# Nanobody design against a calponin-homology domain protein

The target is a calponin-homology (CH) domain-containing protein from Bilateria.

Target sequence: MTLGMIWTIILRFAIQDISVEETSAKEGLLLWCQRKTAPYRNVNVQNFHTSWKDGLALCALIHRHRPDLIDYAKLRKDDPIGNLNTAFEVAEKYLDIPKMLDAEDIVNTPKPDEKAIMTYVSCFYHAFAGAELTSTR

Starting nanobody, numbered sequentially along the chain: QVQLVESGGGLVQSGDSLRLSCTASGRISSSSYMGWYRQAPGKRRELVADILRGEGTIYADSVKGRFTISRDNTKDTVYLQMNSLKPEDTAVYYCNALEIETFHVYWGKGTQVTVSS

Folding the sequences together gives this model.
């Protein structure tokens, strides 16, 4: 119970980072995802709902920045639950991004919750883009 | 506030070259992403080429080997050299910038490129 409240508080801070400029932040995050996953031919990020259901977009995002963590060539589009759980486990273990989504829920929901996916994806932005900003000074 | 101004579009023959340029009217961080999207009639806007943080480049498969993107950070300008143009390249080409630190997104008004056979 209290751990769930702690995660709710953490998620609220992450959402608050984009709440004042929600429309602008959504477009920026979408463009960032598109740019980062552009080399991946079976990934076509157009939104923060159905584009993420097969798990390949998340795996591609991780592989683009840490190719040592995911063997992308072995992933199959016909195993969305496996792809999603691979991304969730790798992100938690190596990127300190806690599991926030449920793979079965995403796969079984025709249009997964956009805010939940945006919140989770924004954690990847903070992990990867933040390092890029400090390294380019 | 920042505005992106494209130039270099026009009507050309198949096989010709064009060079697009896009200049920011204000200061944009050198760590920003700058690149080109295009939209043909009846199609979705697609990424054409992008420079990530001044180091890496990305190209759509349909333009690889024909288009070259470059950036002059001293002038806040990005260029798209378009060689061996095809009628399929006909579109409005939009400059885009994404400032990573602020998440600010800027779009140009677009420049028309028309390639006749």
């Amino acid at each position: 119970m209290t751990l769930g409240m702690i995660w709710t508080i953490i998620l609220r801070f992450a959402i608050q980072d984009i709440s004042v400029e929600e429309t602008s932040a959504k477009e920026g995050l979408l463009l960032w995802c598109q740019r980062k996953t552009a080399p991946y031919r079976n990934v076509n990020v157009q939104n923060f709902h159905t584009s993420w259901k097969d798990g390949l977009a998340l795996c591609a995002l991780i592989h683009r920045h840490r190719p040592d963590l995911i063997d992308y060539a072995k992933l199959r589009k016909d195993d969305p639950i496996g792809n999603l759980n691979t991304a969730f486990e790798v992100a938690e273990k190596y990127l300190d991004i806690p599991k926030m989504l449920d793979a079965e829920d995403i796969v079984n929901t025709p249009k997964p919750d956009e805010k939940a996916i945006m919140t989770y994806v924004s954690c990847f932005y903070h992990a990867f883009a933040g390092a890029e900003l400090t390294s380019t000074r | 506030q920042v505005q992106l101004v494209e130039s270099g579009g026009g009507l050309v023959q198949s096989g010709d070259s064009l060079r697009l340029s896009c200049t920011a009217s204000g200061r944009i961080s050198s760590s920003s992403y700058m690149g080109w999207y295009r939209q043909a009639p009846g199609k979705r806007r697609e990424l054409v080429a992008d420079i990530l943080r001044g180091e890496g480049t990305i190209y759509a498969d349909s333009v690889k080997g024909r288009f070259t993107i470059s950036r002059d950070n001293t002038k806040d300008t990005v260029y798209l050299q378009m060689n061996s143009l095809k009628p399929e390249d006909t579109a409005v080409y939009y400059c885009n910038a994404l400032e990573i630190e602020t998440f600010h997104v800027y779009w140009g008004k677009g420049t028309q490129v028309t390639v006749s056979s």

None of these nanobodies has been made or assayed, so every structure and binding effect described here is a prediction.

## 1. Asn96→Gln

The Asn96→Gln variant ranks far worse than the starting design, which stays as the template. Asn96, in the nanobody's CDR3, hydrogen-bonds to target Arg35. Glutamine offers the same amide on a side chain one carbon longer, yet the model finds no reliable binding mode for it. The bond to the arginine probably depends on the shorter reach of asparagine.

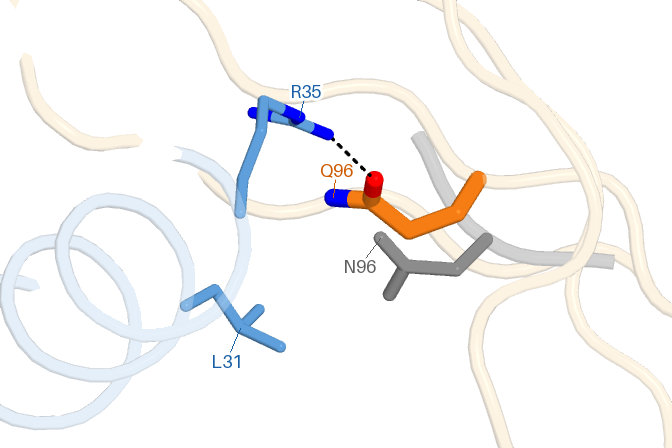
Asn96→Gln near target Leu31 and Arg35, with the old side chain in gray, the new one in orange and target residues in blue. Only one of the repeated predictions is pictured each time, with dashes for its possible hydrogen bonds; a bond that most other predictions lack is treated as absent in the text.

## 2. Phe103→Leu

Phe103→Leu, also in CDR3, is predicted to be strongly beneficial and gives the new template. The phenylalanine lies against target Ala25, Gly28, Leu29 and Tyr125, and leucine keeps all of these but Ala25. Elsewhere, nanobody Leu98 gains contact with target Arg35, while nanobody Tyr33 loses contact with target Trp32. A smaller hydrophobic side chain may fit this patch more comfortably and let the loop settle against the helix.

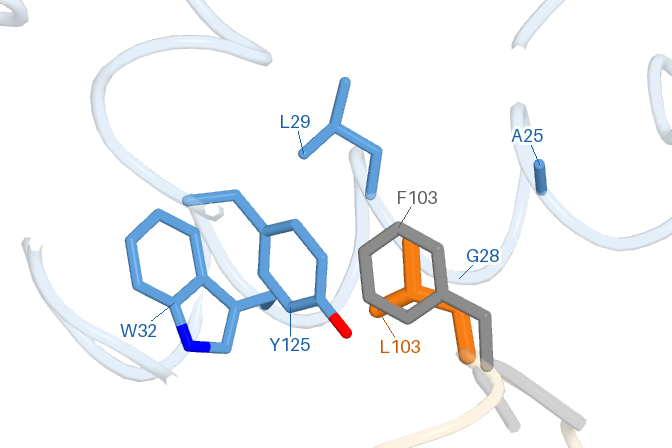
Phe103→Leu among target Ala25, Gly28, Leu29, Trp32 and Tyr125.

## 3. Ile100→Phe and His104→Leu

With Ile100→Phe and His104→Leu together in CDR3, the design ranks far worse, and the template is unchanged. Ile100 touches target Ala129 and Leu133, and its backbone hydrogen-bonds to target Tyr125. Phenylalanine preserves these interactions and also reaches target Trp32 and Glu132. Position 104 only grazes target Ser24 with either side chain. The ring may crowd the site despite its added contacts, but the effects of the two mutations cannot be separated.

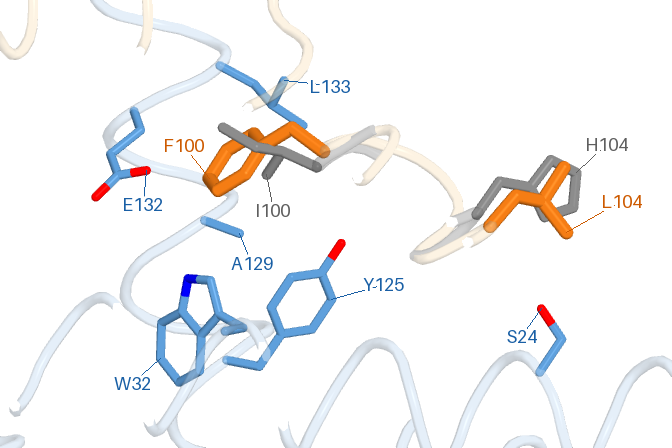
Ile100→Phe and His104→Leu with target Ser24, Trp32, Tyr125, Ala129, Glu132 and Leu133.

## 4. Ile100→Val

Ile100→Val is predicted to be neutral, so the template keeps isoleucine. The shorter valine gives up the contacts with target Ala129 and Leu133 but retains the backbone hydrogen bond to target Tyr125. This suggests that the placement of the main chain matters more here than the packing of isoleucine's extra carbon.

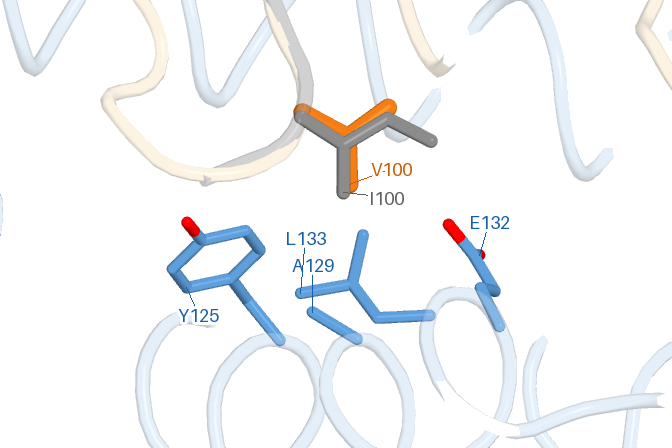
Ile100→Val beside target Tyr125, Ala129, Glu132 and Leu133.

## 5. Leu98→Phe and Leu103→Asp

Combining Leu98→Phe and Leu103→Asp in CDR3 is predicted to be strongly deleterious, and neither is kept. In the template, Leu98 nestles against target Gly28, Leu31, Trp32 and Arg35, while Leu103 covers target Gly28, Leu29 and Tyr125. The variant cannot be placed on the target with confidence. Phenylalanine may be too bulky for its site, and aspartate would bring a charge onto a largely nonpolar patch. Either could account for the result.

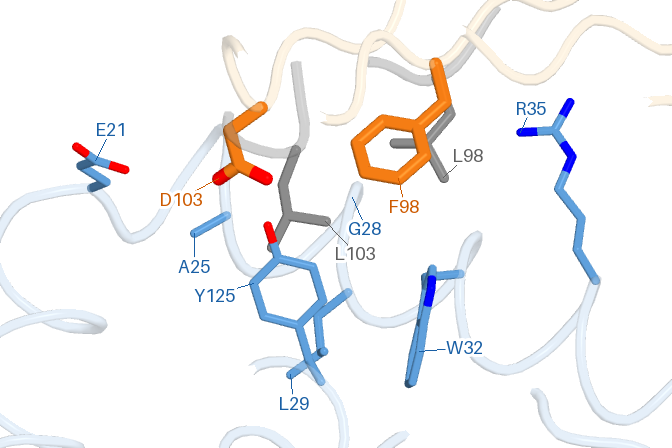
Leu98→Phe and Leu103→Asp laid onto the template's pose, with target Glu21, Ala25, Gly28, Leu29, Trp32, Arg35 and Tyr125.

## 6. Leu52→Ala

The CDR2 mutation Leu52→Ala ranks level with the template and is not adopted. In this template Leu52 only brushes target Arg64, and alanine makes no consistent contact. Nanobody Leu98 also loses its contact with target Arg35, at no evident cost. The leucine at 52 seems to contribute little in this pose.

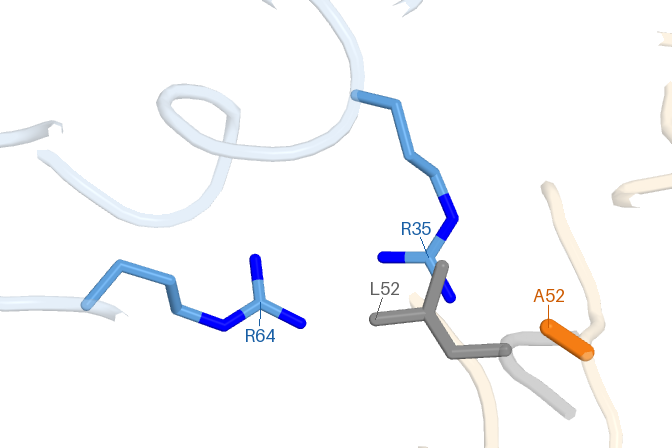
Leu52→Ala near target Arg35 and Arg64.

## 7. Ser31→Thr and Ile100→Gly

Ser31→Thr in CDR1, paired with Ile100→Gly in CDR3, ranks worse, so the template stands. Position 31 remains peripheral, exchanging a glancing contact with target Leu133 for one with Thr136. Gly100 keeps the backbone bond to target Tyr125 but no longer packs against Ala129 and Leu133. Valine lost the same packing without penalty, so the cause may instead be the flexibility that glycine adds to the loop, or the threonine at 31.

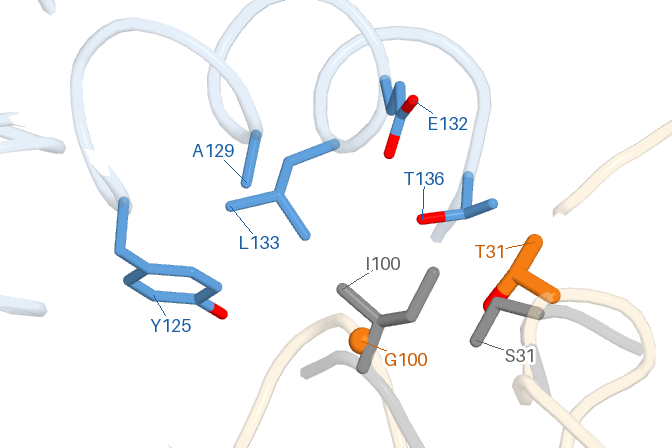
Ser31→Thr and Ile100→Gly with target Tyr125, Ala129, Glu132, Leu133 and Thr136.

## 8. Ile28→Leu and Val105→Ser

The variant carrying Ile28→Leu and Val105→Ser ranks better, and both mutations pass into the new template. Nanobody position 28, in CDR1, makes no lasting contact before or after. In CDR3, Val105 rests against target Glu27 and Leu31, and serine replaces that packing with a hydrogen bond to Glu27. Nanobody Asn96 also gains a backbone hydrogen bond with target Arg35. A hydroxyl is plausibly a better neighbor for the glutamate than a methyl group, although neither mutation is tried alone.

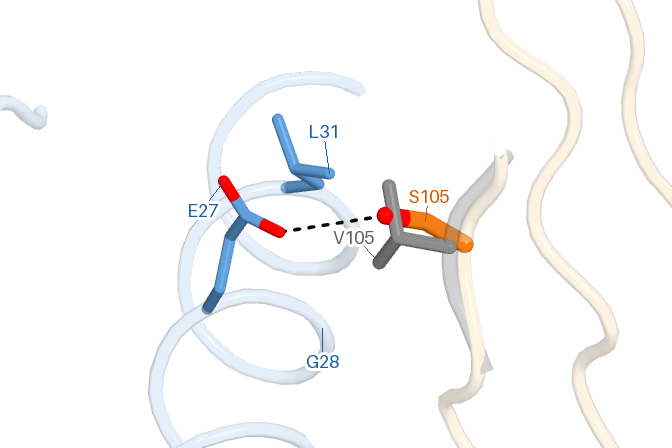
Val105→Ser beside target Glu27, Gly28 and Leu31.

## 9. Ser29→Ala

A large drop in rank follows Ser29→Ala in CDR1, and the serine is retained. Neither side chain touches the target steadily, so direct contacts do not explain the result. Further away, nanobody Leu47, Leu52 and Ile58 all lose contact with target Arg35, while nanobody Leu103 picks up target Trp32. The serine may help shape CDR1 and so influence how the whole nanobody sits.

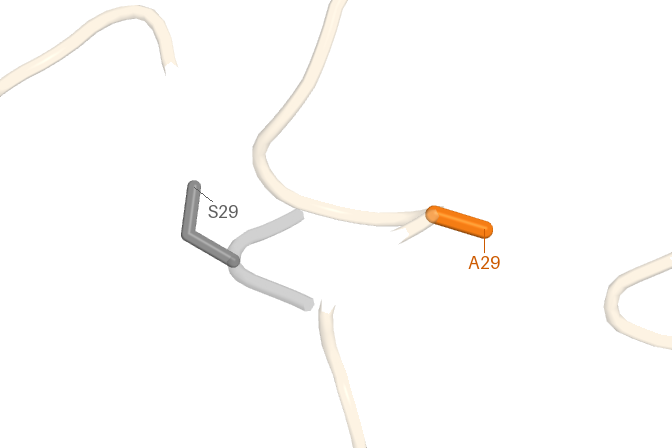
Ser29→Ala with the template laid onto the variant's pose, where no target residue is close enough to be drawn.

## 10. Asp50→Leu

Asp50→Leu in CDR2 is predicted to be highly deleterious and is discarded. Asp50 lies against target Arg35 and forms a salt bridge with it. With leucine, no dependable complex emerges. Leucine is similar in size but cannot pair with a positive charge, which probably leaves the arginine enclosed by the nanobody without a counter-charge.

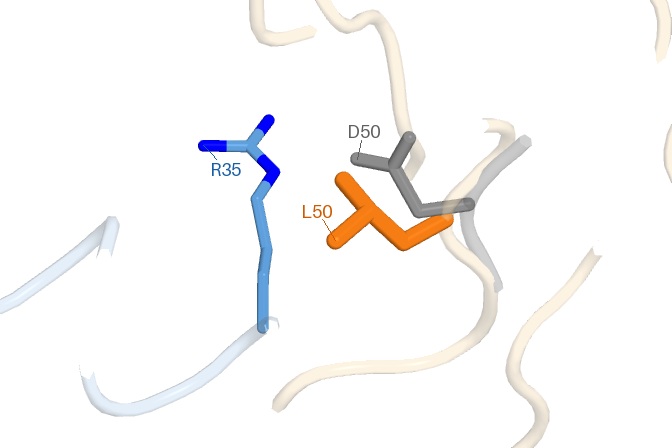
Asp50→Leu laid onto the template's pose next to target Arg35.

## 11. Glu101→Arg

Reversing a CDR3 charge with Glu101→Arg leaves the ranking essentially unchanged, and the template keeps glutamate. Both residues make a backbone hydrogen bond to target Tyr125 and lie against target Leu133. Neither interaction needs a particular charge, which likely explains why either long side chain serves.

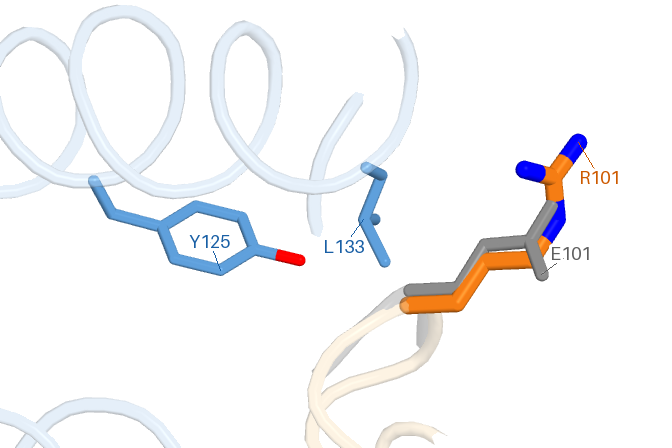
Glu101→Arg beside target Tyr125 and Leu133.

## 12. Leu103→Lys and His104→Tyr

Together, Leu103→Lys and His104→Tyr in CDR3 rank far worse and are dropped. The template's Leu103 sits on target Gly28, Leu29 and Tyr125, whereas His104 hardly reaches target Ser24. The variant's placement is uncertain. A charged lysine on the nonpolar patch is the likelier cause, echoing the variant with aspartate here, but the tyrosine may also contribute.

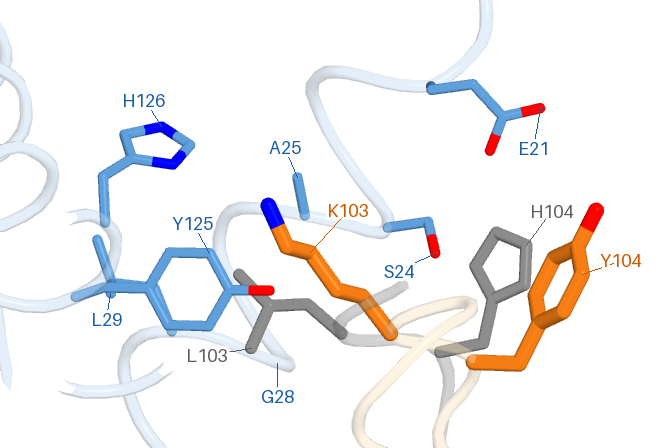
Leu103→Lys and His104→Tyr laid onto the template's pose, with target Glu21, Ser24, Ala25, Gly28, Leu29, Tyr125 and His126.

## 13. Tyr33→Arg

The predicted effect of Tyr33→Arg in CDR1 is strongly deleterious, so tyrosine stays. Tyr33 packs against target Arg35 and Lys36 and hydrogen-bonds to Lys36 and Glu132. The arginine variant yields no convincing pose. Although arginine could in principle pair with the glutamate, it removes the aromatic ring and brings a positive charge next to two basic target residues, which probably repel it.

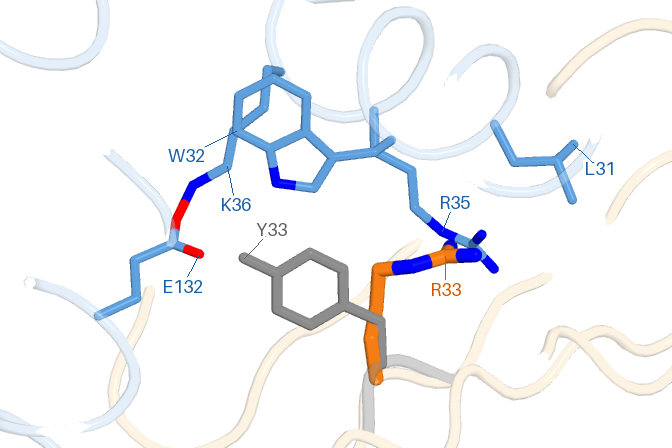
Tyr33→Arg laid onto the template's pose, with target Leu31, Trp32, Arg35, Lys36 and Glu132.

## 14. Leu52→Thr and Glu101→Arg

Leu52→Thr in CDR2 with Glu101→Arg in CDR3 ranks worse than the template, which is retained. Leu52 now lies against target Arg35; threonine loses that contact, as does nearby nanobody Ile58. Arg101 preserves the interactions with target Tyr125 and Leu133. Since Glu101→Arg alone is neutral on this template, the threonine is the probable cause. Alanine was tolerated at 52, but in an earlier template where the leucine did not pack against Arg35.

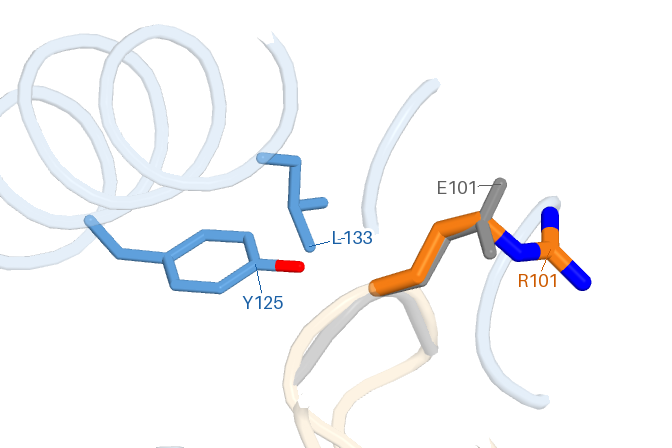
Glu101→Arg, one of this variant's two mutations, with target Tyr125 and Leu133.

## 15. Leu103→Gln

Leu103→Gln is predicted to be strongly deleterious, leaving the template as it is. Leucine packs against target Gly28, Leu29 and Tyr125, while the glutamine variant has no well-defined binding mode. This mutation stands alone and adds no charge, so polarity by itself appears enough to disrupt this CDR3 contact.

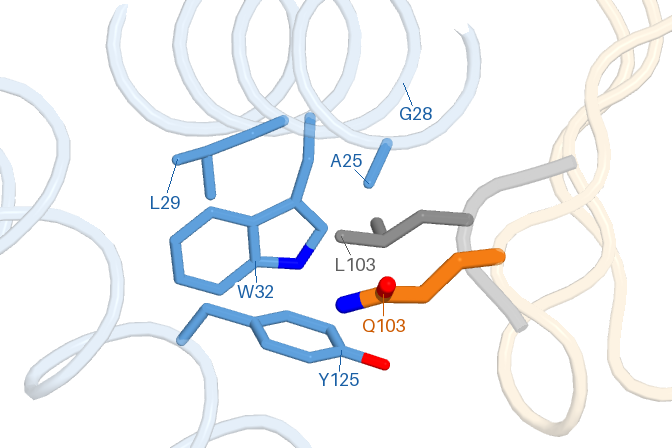
Leu103→Gln laid onto the template's pose, with target Ala25, Gly28, Leu29, Trp32 and Tyr125.

## The best design

The best design comes from variant 8 and carries Ile28→Leu, Phe103→Leu and Val105→Ser. It ranks far better than the starting nanobody, and its interface is predicted with confidence.

Final sequence: QVQLVESGGGLVQSGDSLRLSCTASGRLSSSSYMGWYRQAPGKRRELVADILRGEGTIYADSVKGRFTISRDNTKDTVYLQMNSLKPEDTAVYYCNALEIETLHSYWGKGTQVTVSS

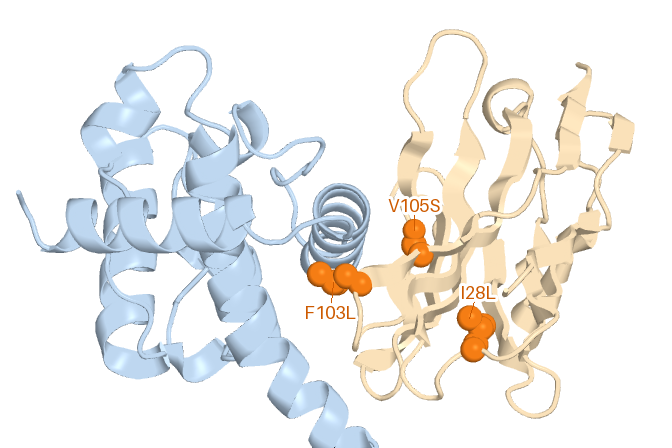
The whole final complex, with the target in pale blue, the nanobody in pale orange and the side chains that differ from the start as orange spheres.

## What the predictions favor

The modelled interface centers on target Arg35. The predictions favor meeting it with an acidic Asp50 and the short amide of Asn96, and surrounding it with nanobody Tyr33, Leu47, Leu52, Ile58 and Leu98. Tyr33 also hydrogen-bonds to target Lys36 and Glu132.

The patch formed by target Gly28, Leu29 and Tyr125 is best served by a medium-sized hydrophobic residue at nanobody position 103, where leucine outranks phenylalanine. Target Glu27 takes hydrogen bonds from nanobody Ser105 and Trp107. Nanobody positions 100 and 101 bond to target Tyr125 through their backbones and allow some latitude, accepting valine and arginine respectively.

The predictions argue against polar or charged residues at nanobody position 103, loss of the acid at 50, a longer amide at 96 and a positive charge at 33. Phenylalanine at 98 or 100, glycine at 100 and threonine at 52 are also suspect, though each appears only alongside another mutation. Nanobody Ser29 is best kept even though it makes no steady contact with the target.